Researcher: The target is an NADP-dependent 3-hydroxyisobutyrate dehydrogenase-like protein from Actinomycetes.

Target sequence: MVGGDDRTYARVEPILRVLGKPTHIGANGQGLALKLAINISLAVQMLALSEGLLLADRSGVDRKLALQVMTESAIGSPMLKARAPLVLQLPDEAWFEIRLMQKDVDLALDLGRSLGVPLPSTISADEVLAVARTLGFARRDIAAFFAVLDQLTSDR

Starting binder: SDDLEALAFFLDNGSQDPDMTEEEKIRKIKRILEDILKMAENGANISPEVVEEARKILEYLNSLQ

Modeller: Every structure and every change in binding discussed here is a computed prediction, unconfirmed by measurement.

Researcher: Round 1 mutates the binder's glutamate 22 to arginine, arginine 31 to methionine and aspartate 35 to glutamate. What happens?

Modeller: Glu22 grazes target Tyr9, Arg31 forms a salt bridge with target Glu93, and Asp35 hydrogen-bonds to target Trp95. The set is predicted to be strongly deleterious. No reliable complex emerges, so blame is uncertain, though methionine cannot keep the salt bridge.

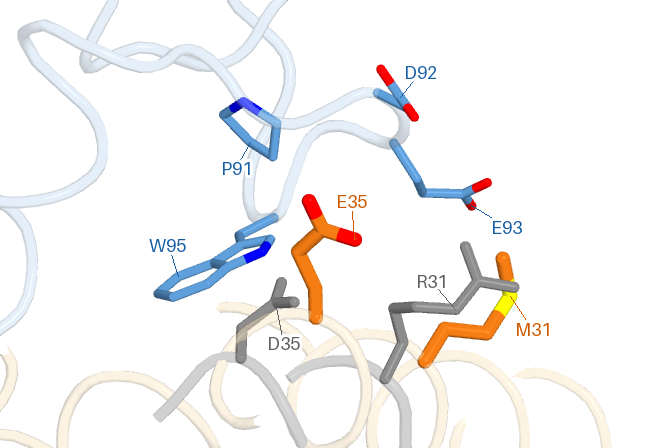
Aspartate 35 to glutamate and arginine 31 to methionine near target Glu93 and Trp95, with old side chains gray, new ones orange and target residues blue. Only one of the repeated predictions is pictured each time, with dashes for its possible hydrogen bonds; the description keeps to bonds found in a majority of the models.

Researcher: What about leucine 11 to alanine, aspartate 17 to glutamate and alanine 44 to lysine?

Modeller: Leu11 skims target Leu16 and Leu19, Asp17 pairs with target Arg99, and Ala44 rests against target Pro85. The predicted effect is again strongly deleterious. The binder cannot be placed with confidence, leaving no contacts to explain why.

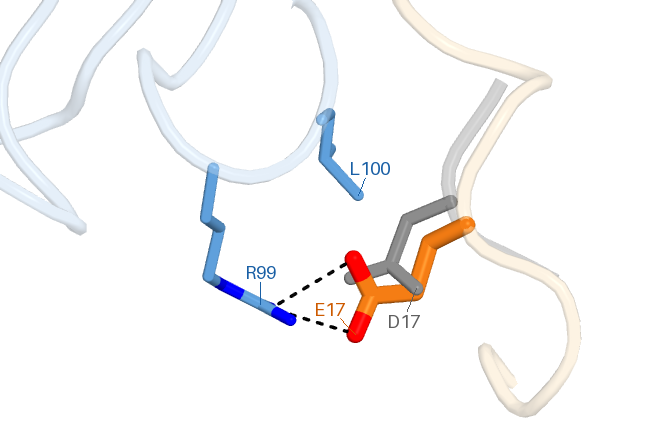
Aspartate 17 to glutamate, with target Arg99 and Leu100.

Researcher: Round 3 changes asparagine 13 to glutamine.

Modeller: Asn13 hydrogen-bonds to target Arg83 and lies against target Phe96. This mutation is predicted to be beneficial and gives a new incumbent. Gln13 keeps both interactions, while binder Gln16 leaves target Phe96. The extra methylene may let the amide sit more comfortably.

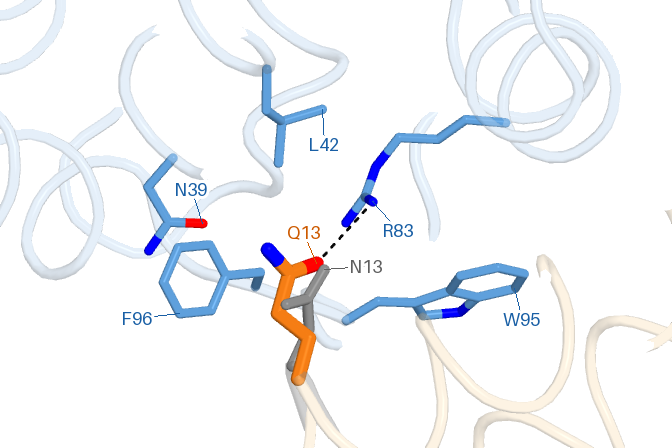
Asparagine 13 to glutamine among target Asn39, Arg83 and Phe96.

Researcher: And glutamine 16 to glutamate?

Modeller: Gln16 only brushes target Lys35. The swap is predicted to be neutral, so the incumbent stays. Glu16 gains a salt bridge to that lysine, but the cost of shedding water may cancel the attraction.

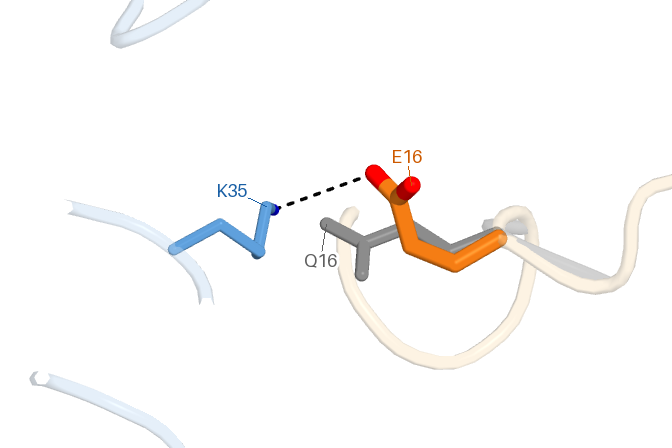
Glutamine 16 to glutamate beside target Lys35.

Researcher: How does arginine 31 to proline fare?

Modeller: Arg31, in the second helix, leans on target Glu93. Proline is predicted to be strongly deleterious. It still touches that glutamate, but binder Arg27 loses its salt bridge there, and binder Asp17 leaves target Arg99 and Leu100. Lacking a backbone amide hydrogen, proline probably distorts the helix.

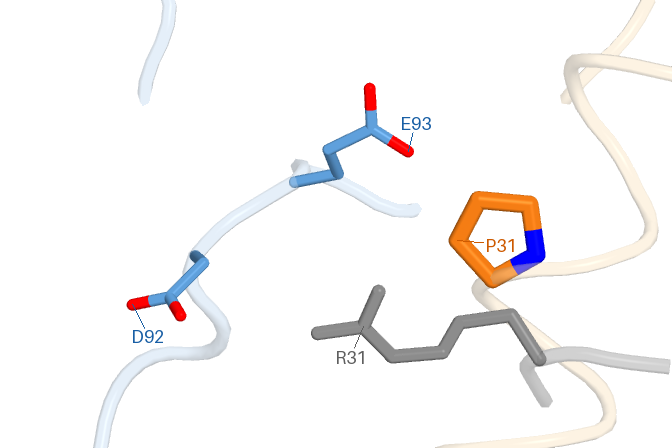
Arginine 31 to proline near target Asp92 and Glu93.

Researcher: Round 6 takes asparagine 45 to histidine.

Modeller: Asn45, in a loop, hydrogen-bonds to target Glu72. The prediction is neutral, and Asn45 is retained. Histidine makes only glancing contact with target Gln68 and Glu72, suggesting that the hydrogen bond contributes little.

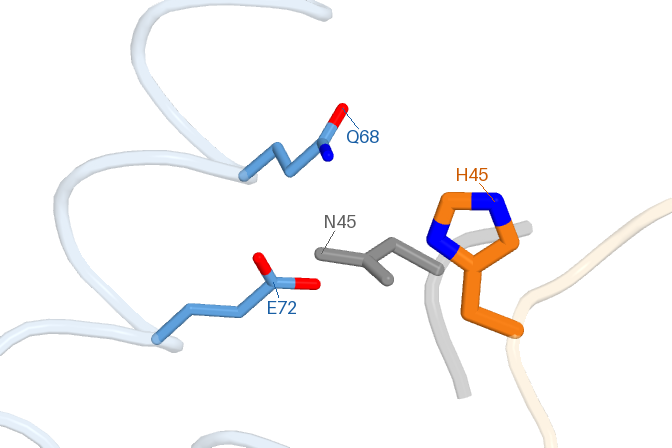
Asparagine 45 to histidine beside target Gln68 and Glu72.

Researcher: What does glutamate 53 to glycine do?

Modeller: Glu53, in the third helix, has no lasting contact with the target. The mutation is predicted to be neutral and is not kept. Glycine makes no contact either, though binder Leu4, Lys56 and Ile57 now meet target Arg11, Thr8 and Val12 respectively, with no evident net gain.

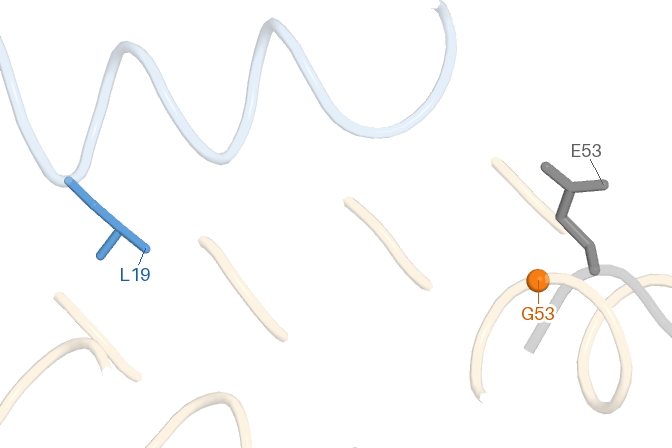
Glutamate 53 to glycine, with target Leu19.

Researcher: Round 8 combines phenylalanine 10 to isoleucine, aspartate 12 to glutamine and asparagine 42 to glutamate.

Modeller: Phe10 nestles against target Met79, Ala82, Arg83 and Trp95, while the other two stay clear. Together they are predicted to be beneficial, and all enter the incumbent. Ile10 keeps those neighbours except Ala82, Gln12 remains clear, and Glu42 grazes target Gln89. Binder Asp3 gains a salt bridge to target Lys81 and binder Gln13 a hydrogen bond to target Asn39, although binder Phe9 leaves target Leu42. A smaller hydrophobic residue may let the first helix settle better, but no mutation can be credited individually.

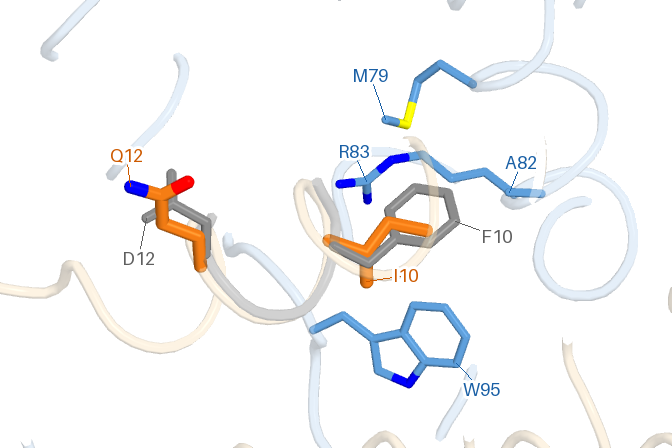
Phenylalanine 10 to isoleucine and aspartate 12 to glutamine, with target Met79, Ala82, Arg83 and Trp95.

Researcher: What about glutamate 22 to arginine, lysine 25 to leucine and isoleucine 36 to valine?

Modeller: Glu22 skims target Thr8, Lys25 has no regular partner, and Ile36 sits against target Trp95. The combination is predicted to be deleterious and is dropped. Arg22 and Leu25 engage nothing, and Val36 still reaches the tryptophan. However, the binder shifts, and its Lys28 trades target Glu93 and the Ala94 backbone for Trp95, possibly a poor exchange.

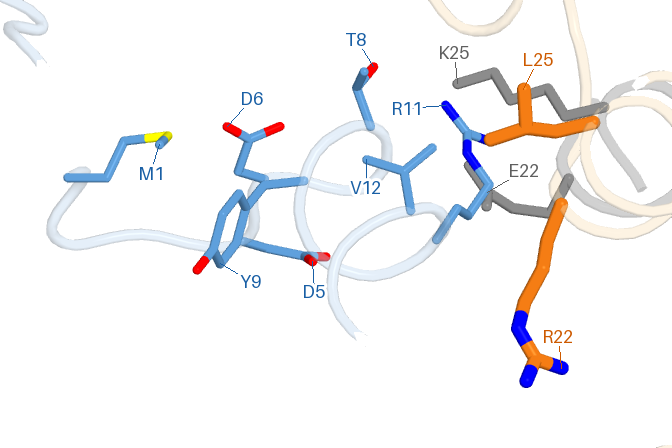
Glutamate 22 to arginine and lysine 25 to leucine near target Thr8, Tyr9 and Val12.

Researcher: Round 10 changes methionine 39 to phenylalanine.

Modeller: Met39 lies across target Pro85, Leu86 and Trp95. Phenylalanine is predicted to be neutral, so methionine stays. The ring keeps the proline and leucine but exchanges the tryptophan for target Gln89. This patch seems to accept either hydrophobic shape.

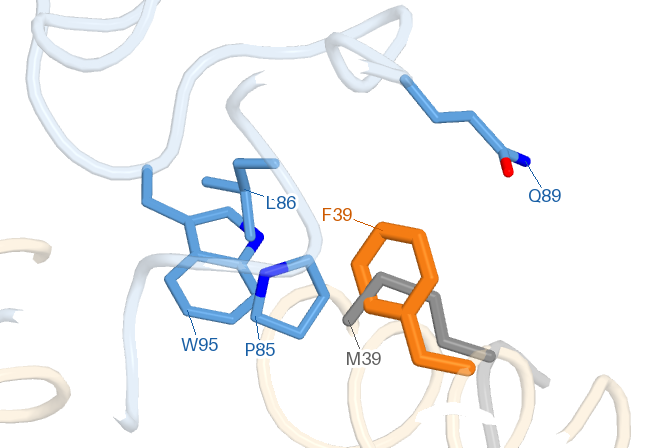
Methionine 39 to phenylalanine among target Pro85, Leu86, Gln89 and Trp95.

Researcher: And leucine 11 to glutamine, glutamate 22 to glutamine and tyrosine 60 to asparagine?

Modeller: Leu11 is now clear of the target, Glu22 skims target Thr8, and Tyr60 covers target Ile15. These are predicted to be strongly deleterious. Gln11 stays clear, Gln22 brushes target Tyr9, and Asn60 hardly reaches the isoleucine. Lost hydrophobic cover could be responsible, as could a weakened binder fold, since Leu11 is also replaced in round 2.

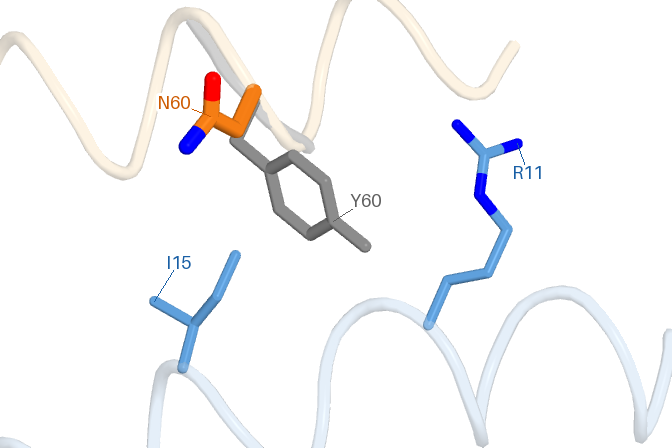
Tyrosine 60 to asparagine beside target Arg11 and Ile15.

Researcher: Round 12 has glutamate 5 to alanine, glycine 14 to alanine and glutamate 22 to aspartate.

Modeller: Glu5 has no regular partner, while Gly14 and Glu22 lightly touch target Trp95 and Thr8 respectively. The predicted result is neutral, leaving the incumbent in place. Ala5 grazes target Leu19 and Gly20, Ala14 still skims the tryptophan, and Asp22 meets target Tyr9 and the like-charged Asp6. Binder Ile57 leaves target Ile15. Small gains and losses may balance.

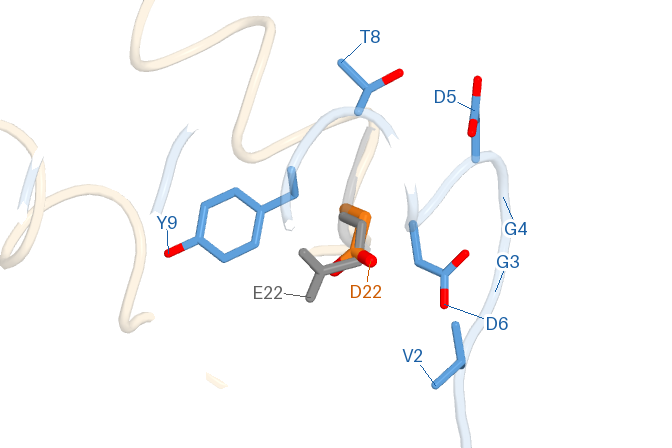
Glutamate 22 to aspartate near target Asp6 and Tyr9.

Researcher: What comes of alanine 6 to methionine, isoleucine 46 to valine and glutamate 53 to methionine?

Modeller: Ala6 fits against target Pro78 and Met79, Ile46 touches target Pro85, and Glu53 is free. The trio is predicted to be deleterious and is set aside. Met6 extends to target Ala82, while Val46 and Met53 touch nothing consistently. Binder Asp2, Asp3 and Ile10 lose target Pro78, Lys81 and Arg83 respectively, so the added bulk may displace the first helix.

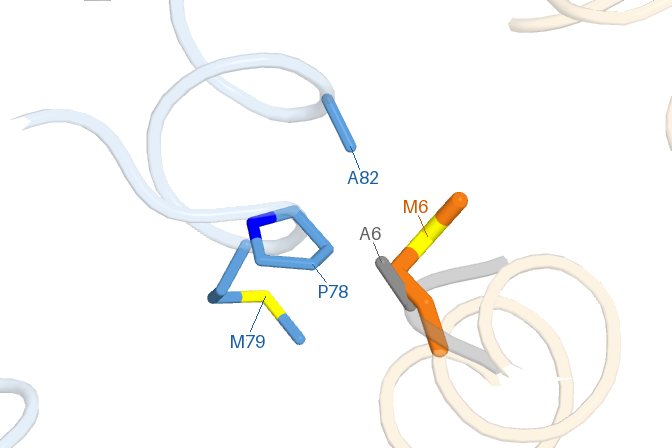
Alanine 6 to methionine against target Pro78, Met79 and Ala82.

Researcher: Round 14 brings glutamine 13 to tryptophan, glutamate 22 to lysine and lysine 25 to tryptophan.

Modeller: Gln13 hydrogen-bonds to target Asn39 and Arg83 beside Phe96, Glu22 skims target Thr8, and Lys25 is free. The prediction is deleterious, and the incumbent stands. Trp13 keeps target Asn39 and Phe96 and adds Leu42, but loses the bond to Arg83. Lys22 brushes target Leu19, and Trp25 lies on target Val18 and Leu19. The extra hydrophobic contact may not repay the lost hydrogen bond.

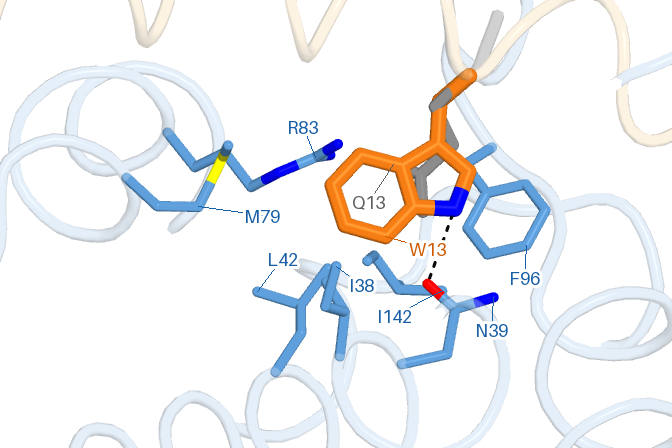
Glutamine 13 to tryptophan among target Asn39, Leu42, Arg83 and Phe96.

Researcher: How about phenylalanine 9 to tryptophan, isoleucine 10 to arginine and lysine 25 to isoleucine?

Modeller: Phe9 presses against target Ile38 and Met79, Ile10 against target Met79, Arg83 and Trp95, and Lys25 is free. This set is predicted to be strongly deleterious, yielding no trustworthy complex. Arg10 would put positive charge in a largely hydrophobic site beside target Arg83, and Trp9 may be too large, but neither is tested alone.

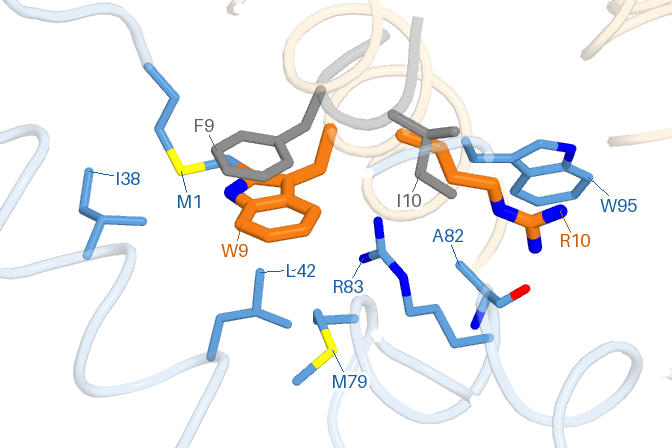
Phenylalanine 9 to tryptophan and isoleucine 10 to arginine, with target Ile38, Met79, Arg83 and Trp95.

Researcher: Round 16 is aspartate 2 to proline.

Modeller: Asp2 rests on target Pro78. The mutation is predicted to be neutral and is not adopted. Pro2 keeps that contact, probably because a helix's first turn accommodates proline well. Binder Asp17 loses its salt bridge to target Arg99, apparently at little cost.

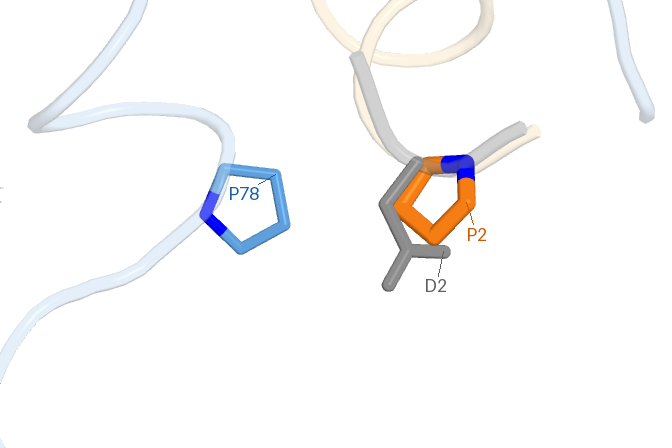
Aspartate 2 to proline beside target Pro78.

Researcher: And aspartate 3 to asparagine, alanine 6 to leucine and isoleucine 32 to valine?

Modeller: Asp3 pairs with target Lys81, Ala6 fits against target Pro78 and Met79, and Ile32 touches target Trp95. The predicted effect is strongly deleterious. Asn3 loses the salt bridge, Leu6 reaches target Ala82, and Val32 keeps the tryptophan. As with Met6, binder Asp2 and Ile10 lose target Pro78 and Arg83, which again suggests crowding, though other mutations accompany it both times.

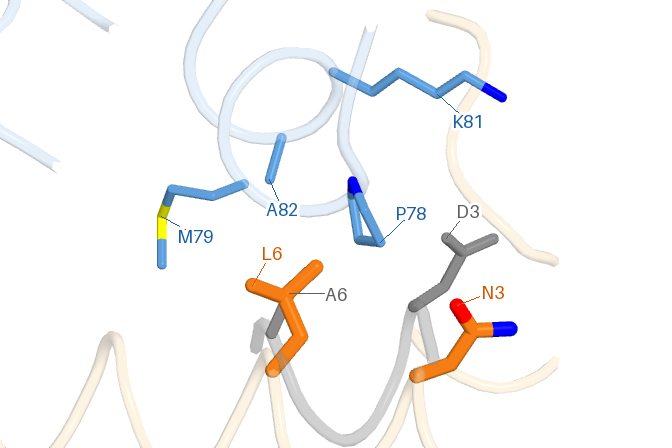
Alanine 6 to leucine and aspartate 3 to asparagine, with target Pro78, Met79, Lys81 and Ala82.

Researcher: Which design is best overall?

Modeller: The round 8 incumbent, carrying Ile10, Gln12, Gln13 and Glu42. Together these are predicted to be strongly beneficial relative to the start, with a confidently modelled interface.

Its sequence is: SDDLEALAFILQQGSQDPDMTEEEKIRKIKRILEDILKMAEEGANISPEVVEEARKILEYLNSLQ

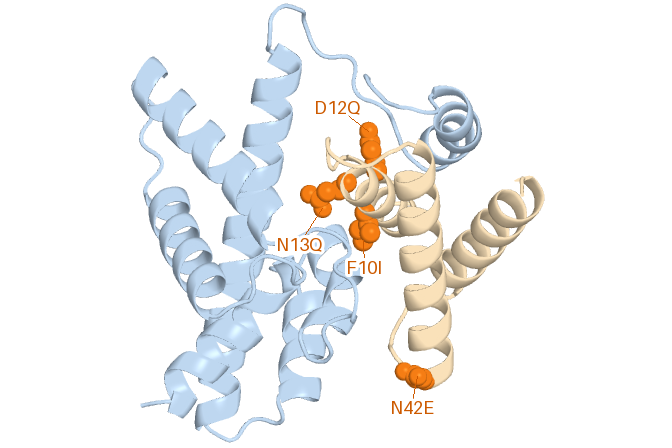
The final complex, with the target pale blue, the binder pale orange and side chains that differ from the start as orange spheres.

Researcher: What does this target want from a binder?

Modeller: The predictions favor hydrophobic cover for target Met79, Pro85 and Trp95, supplied by binder Phe9, Ile10, Ile32, Ile36 and Met39, with binder Tyr60 over target Ile15. Glutamine at binder position 13, hydrogen-bonding to target Asn39 and Arg83, is the only gain shown in isolation. The favored design also has Asp3 facing target Lys81, Asp35 bonding to target Trp95, and Arg27, Lys28 and Arg31 around target Glu93.

They argue against proline at binder position 31. Less certainly, since these come from combined mutations, they disfavor bulk at positions 6, 9 and 13, positive charge at 10, and replacing Leu11 or Tyr60. An added salt bridge or a larger contact patch does not by itself improve predicted binding.